# An antibody Fv against an FMN-binding domain protein

Our target is an FMN-binding domain protein from Segatella buccae: MKGIKYLAAASMVAAAVVFMSASDSSISQSGDTTVVNTTLIGKNIRGFKGQTPVKIFIKDNKVVKVEALDNKETPKFFNRAKAVLAEFSGKSVSKADKMKVDGVSGATYSSKALIENVQTGLKYYKEQAKK

Our starting binder is an antibody Fv: VH: QVQLVQSGAEVKKPGASVKVSCKAFGYTFTDYAIHWVRQAPGQGLEWVGWRIPQPEPPRYAQKFQGRVTMTRDTSISTAYMELSRLRSDDTAVYYCARRPKWVNNVFESWGQGTMVTVSS VL: DIQMTQSPSSVSASVGDRVTIACQASQYIADRVNWYQQRPGKAPQLLIYKADNLESGVPSRFSGSGSGTDFTLTINSLQPEDFATYYCQQSQNLPTTFGGGTKLEIK

The predicted pose of the binder on its target:
């Protein structure tokens, strides 16, 4: 019974989020997938040189994938740091939001900023679901 | 078990420098960054910067950029903060602090504080 | 930088009272708010992290709530040792920033 309630809530959240975000581009719908873009809601989350925004793809309250967006981080460090994003794939939103993910040694600023962007986006998604 | 013990109070003239130490006990010193936070008399708390494990450089709040240097000596588990070209508005208690393992920028453990007084 | 606006700046209360302290972030910070207690002449001590997680050893009369930009610290049934200054802090990004503080005084 719990799964049915979450499925219905997820569908209503996706529809409500798209409708209610007419003035806010942080959440959108692409087919059956909800996309959270952290550019605005994570604008103060900085790696070493600047923002590290991400797109979080969510289907049925599970993270499908996370994509890094354009940023000014040093490519060598950022390429290592991106590995943390794979840790979130396949996790339910509620588990991923609370998940303990360590930064990447030698890429601490970039990897911690990526983790923070993902978890900020997941928290925002959950908050919008409650509306 | 985590304990941070700081050096004693300092009195300095404007234009001088001060170097505050923070000796760590009860954990693997090289696994955690040390943050520095200051508090002017009767005022709130202000983040100064942090020194993280190698190879990445420390990061400082913009207002201290160019005047603060954060170093460490791992052989004696000690962090240092040096503030140069001191002004009277640098008068404050300076704290070192450490985060819990899994939560960023939260200060679970604090040193006792070091009063730095800048007066002519 | 993210500004944290804390209110009230001071409050007078009696032992046994319930006190609520508010903190507002200038930008969305999810649940990245922490609360500290500072007694005179002492370092701050962590009470609550990530909005509503009680630090180990902190009495259950302390609680936190909120998300997004608006957060509260609640102290139920004040005790004599609770008269101190309280600070909120955003920890989402650097520079991490603190509210101006709330001095809780005995009435």

Numbering runs sequentially along each chain. The site covers two loop regions of the target, L40 to F48 and K100 to A107, plus helical residues from T108 to E127. Every structure and every effect on binding here comes from computation, not experiment. Each trial swaps residues in the best design so far, the parent sequence.

## Around the target's loops and helices

Trial 1 pairs heavy-chain W102->F with light-chain A30->S, and the binder likely ranks far below the parent sequence. The tryptophan lies against target K100 and D102, the alanine against target T120 and K123. The variant cannot be placed reliably, and we cannot separate the smaller ring's effect from the added hydroxyl's.

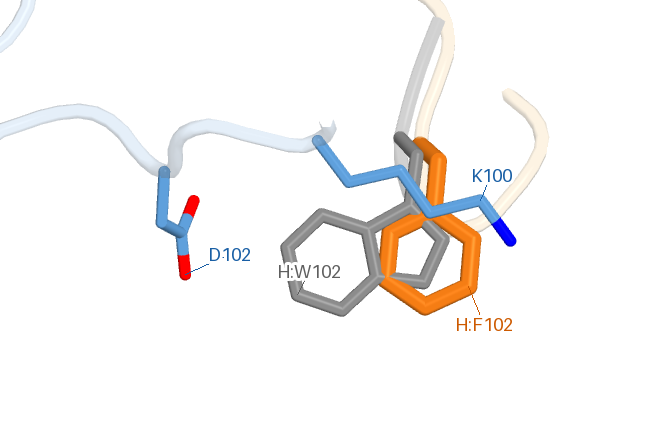
Heavy-chain W102->F overlaid on the parent pose near target K100 and D102, with the old side chain gray, the new orange and target residues blue. In every panel, a dashed line is a polar contact in that particular model; the text counts only contacts that most of the models share.

Given heavy-chain P57->W and light-chain Q92->W in trial 2, we expect binding to fall far short of the parent sequence. The proline touches target F48, while the glutamine sits against target I45 and E116 and hydrogen-bonds to T120. No convincing complex emerges; perhaps one or both tryptophans are too bulky.

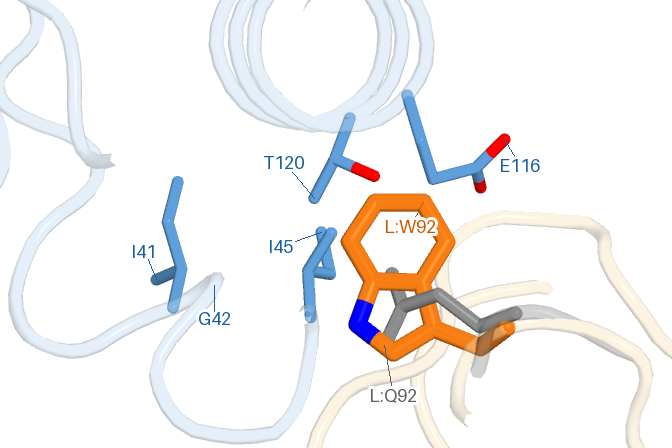
Light-chain Q92->W overlaid on the parent pose, near target I45, E116 and T120.

With light-chain R32->K in place, trial 3 is predicted to bind far worse. Arginine forms a salt bridge with target E116 and a hydrogen bond with Q119, whereas lysine leaves the pose uncertain. Both are positive, so arginine's reach and forked tip probably matter.

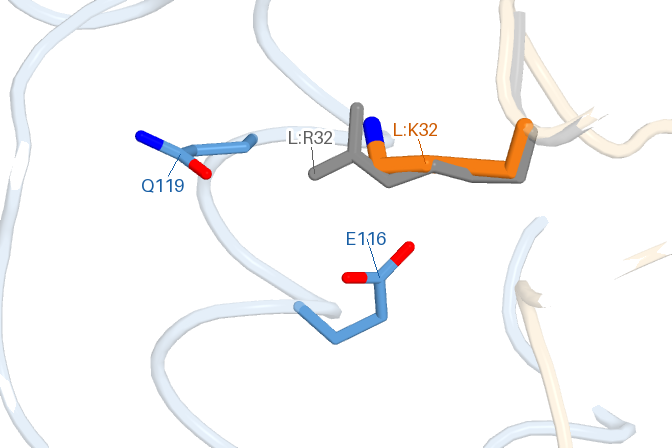
Light-chain R32->K overlaid on the parent pose, beside target E116 and Q119.

## The target from G106 to K112

If we introduce heavy-chain E56->L in trial 4, we see much looser predicted binding. Glutamate nestles against target G106 through Y109, hydrogen-bonding to the T108 side chain and the backbone of T108 and Y109. Leucine's side chain cannot make those bonds, which may be why no dependable pose appears.

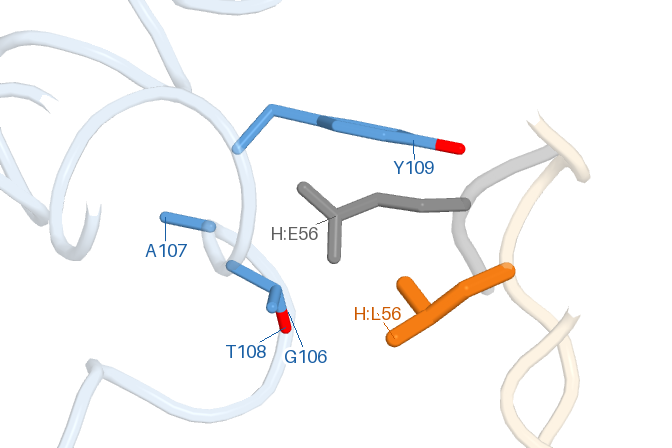
Heavy-chain E56->L overlaid on the parent pose, against target G106 to Y109.

With heavy-chain E56->I, trial 5 likely ranks far below the parent sequence. Branching the hydrocarbon differently still leaves the complex unresolved, suggesting that this spot needs hydrogen-bond acceptors.

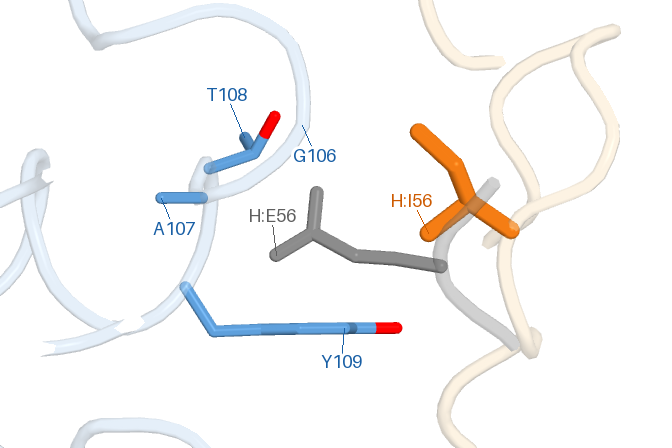
Heavy-chain E56->I overlaid on the parent pose, against target G106 to Y109.

Given heavy-chain N104->S, trial 6 is expected to fall well short of the parent sequence. Asparagine touches and hydrogen-bonds to target K112. Serine may be too short to do so, though we have no trustworthy pose to check.

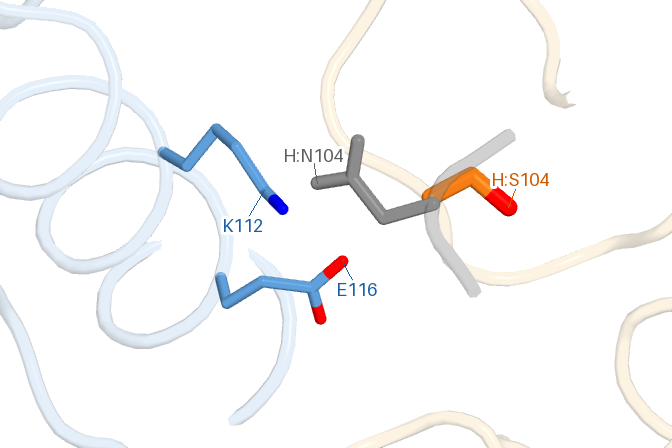
Heavy-chain N104->S beside target K112 and E116.

## The first light-chain loop

In trial 7, with light-chain Y28->W and R32->Y in place, modelled binding is far worse. The original tyrosine rests on target I41, T120 and Y124 and hydrogen-bonds to E127. We remove both its hydroxyl and the charge that pairs with target E116, and either change could explain why the variant finds no clear fit.

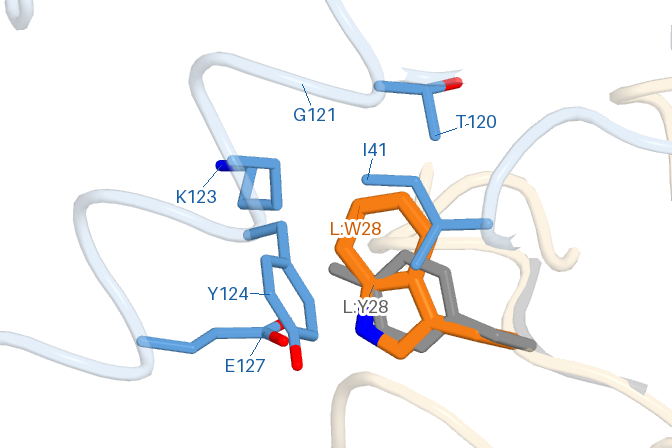
Light-chain Y28->W overlaid on the parent pose, among target I41, T120, Y124 and E127.

If we introduce light-chain Q27->Y in trial 8, we see much tighter predicted binding. Glutamine only grazes target K43 and N44. Tyrosine lies against target L40, I41 and K43 and hydrogen-bonds to the L40 backbone, although heavy-chain P55 loses contact with target G106. A ring with a polar tip seems to suit this partly hydrophobic patch, and we carry it forward.

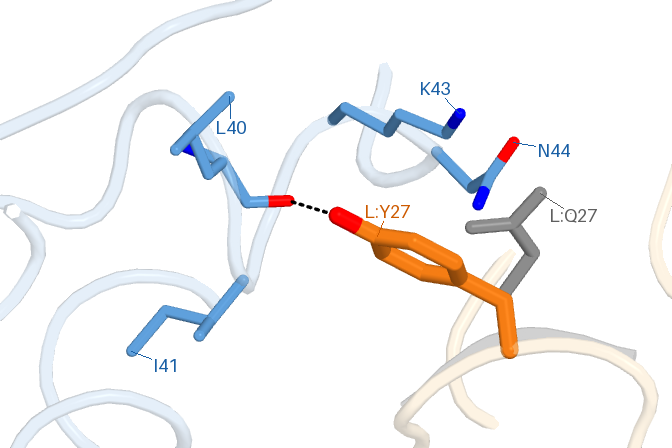
Light-chain Q27->Y beside target L40, I41, K43 and N44.

## Heavy-chain contacts with target F48 and K100

With heavy-chain P57->M, trial 9 likely ranks below the new parent sequence. Methionine keeps the contact with target F48 and the backbone's hydrogen bond to target Y109, while light-chain Y27 slips off target I41. The local contacts don't explain the drop; proline's rigidity may matter. We keep proline.

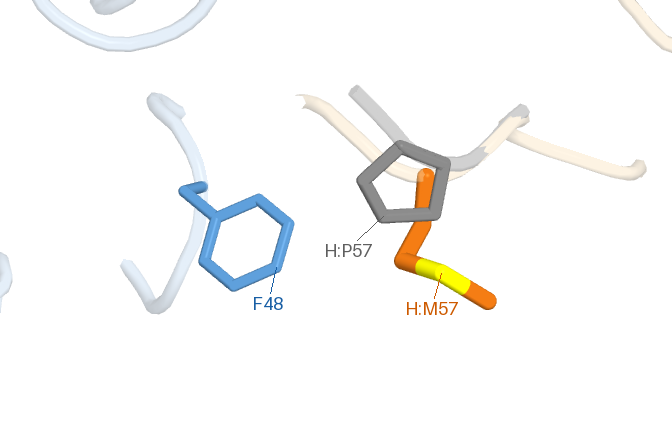
Heavy-chain P57->M beside target F48.

Given heavy-chain W102->N, trial 10 is expected to surpass the parent sequence in binding. Where tryptophan leans on target K100 and D102, asparagine merely brushes K100 and V101. Elsewhere, heavy-chain W50 meets target K112, heavy-chain Q54 meets target S105, and heavy-chain E56 hydrogen-bonds to the target's G106 backbone. Perhaps a small polar residue lets the neighbouring loop settle. This swap joins the parent sequence.

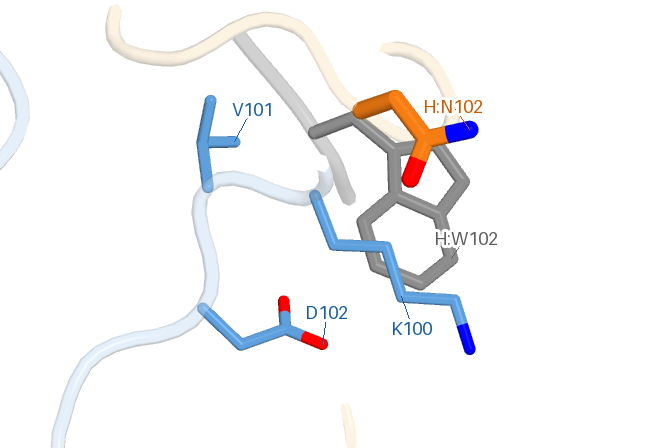
Heavy-chain W102->N beside target K100, V101 and D102.

## The loops around target N44 and G106

With light-chain N93->G in place, trial 11 is predicted to bind about the same. Glycine gives up asparagine's hydrogen bonds to the backbone of target N44 and R46. The contacts gained in trial 10 also disappear, but heavy-chain R59 and R99 now rest on target F48 and K112 respectively, possibly compensating. The parent sequence stays.

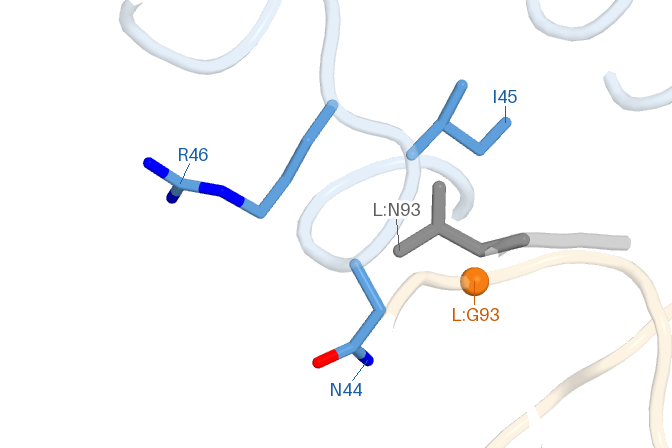
Light-chain N93->G beside target N44, I45 and R46.

If we introduce heavy-chain E56->D and light-chain Y27->R in trial 12, we see much looser computed binding. Aspartate preserves glutamate's hydrogen bonds but no longer touches target Y109. Arginine lies against target N44, abandoning tyrosine's hold on L40 and K43. That loss is a reasonable suspect, but neither swap is isolated, and we keep neither.

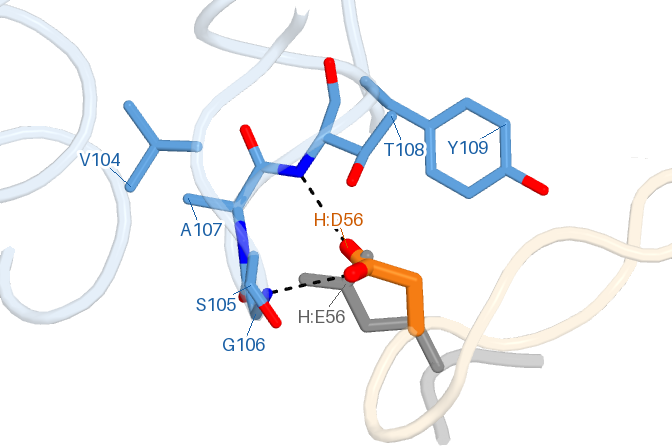
Heavy-chain E56->D against target V104 to Y109.

With light-chain N93->G and L94->E together, trial 13 likely ranks above the parent sequence. Leucine has no lasting target contact; glutamate lies against target R46, and its backbone hydrogen-bonds to that of target N44. The pose shifts, and target D102 trades a salt bridge with heavy-chain R99 for a hydrogen bond with heavy-chain N102. Since glycine alone made little difference, we infer that glutamate helps, perhaps through its charge near target R46, perhaps aided by glycine's flexibility. We keep both.

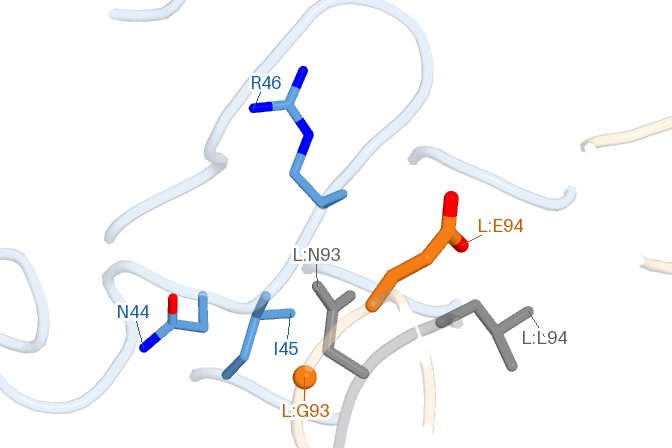
Light-chain N93->G and L94->E beside target N44, I45 and R46.

Given light-chain G93->H, trial 14 is expected to fall short of the parent sequence. Histidine adds a hydrogen bond to the backbone of target N44, which glycine hardly touches. But light-chain I2, Y27 and Q92 lose contacts with target N44, L40 and I41 respectively. The ring may displace its neighbours, and glycine stays.

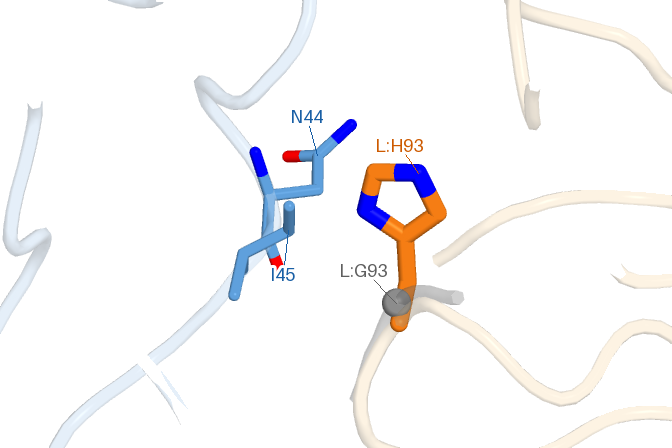
Light-chain G93->H beside target N44 and I45.

## The whole interface

Our best design comes from trial 13 and carries heavy-chain W102->N with light-chain Q27->Y, N93->G and L94->E. Its interface is confidently modelled, and it is predicted to bind far better than the start.

Here is its sequence: VH: QVQLVQSGAEVKKPGASVKVSCKAFGYTFTDYAIHWVRQAPGQGLEWVGWRIPQPEPPRYAQKFQGRVTMTRDTSISTAYMELSRLRSDDTAVYYCARRPKNVNNVFESWGQGTMVTVSS VL: DIQMTQSPSSVSASVGDRVTIACQASYYIADRVNWYQQRPGKAPQLLIYKADNLESGVPSRFSGSGSGTDFTLTINSLQPEDFATYYCQQSQGEPTTFGGGTKLEIK

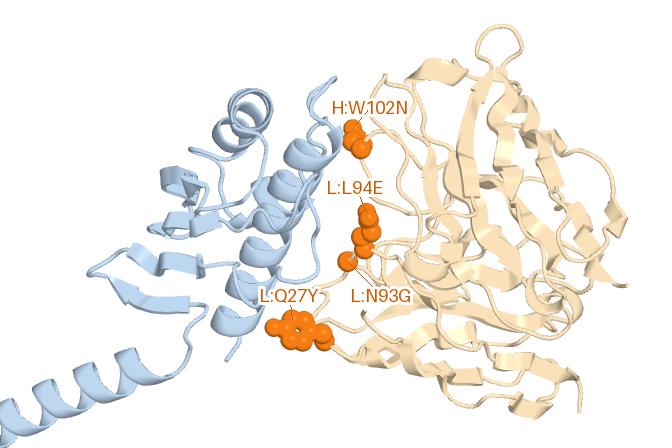
The final complex, with the target pale blue, the binder pale orange and side chains that differ from the start as orange spheres.

So what does this target want? On the light chain, the predictions favor tyrosine at 27 against target L40 and K43, arginine at 32 for target E116 and Q119, and glutamate at 94, with glycine at 93, near target R46. Light-chain Y28 and Q92 also carry the interface, though we change them only in paired swaps.

On the heavy chain, they favor a carboxylate at 56, preferably glutamate, for the target backbone around T108, along with proline at 57, a small polar asparagine at 102, and asparagine at 104 for target K112.

They argue against branched hydrocarbons at heavy-chain 56, shorter substitutes at heavy-chain 104 or light-chain 32, and histidine at light-chain 93, where a new contact seems to come at its neighbours' expense.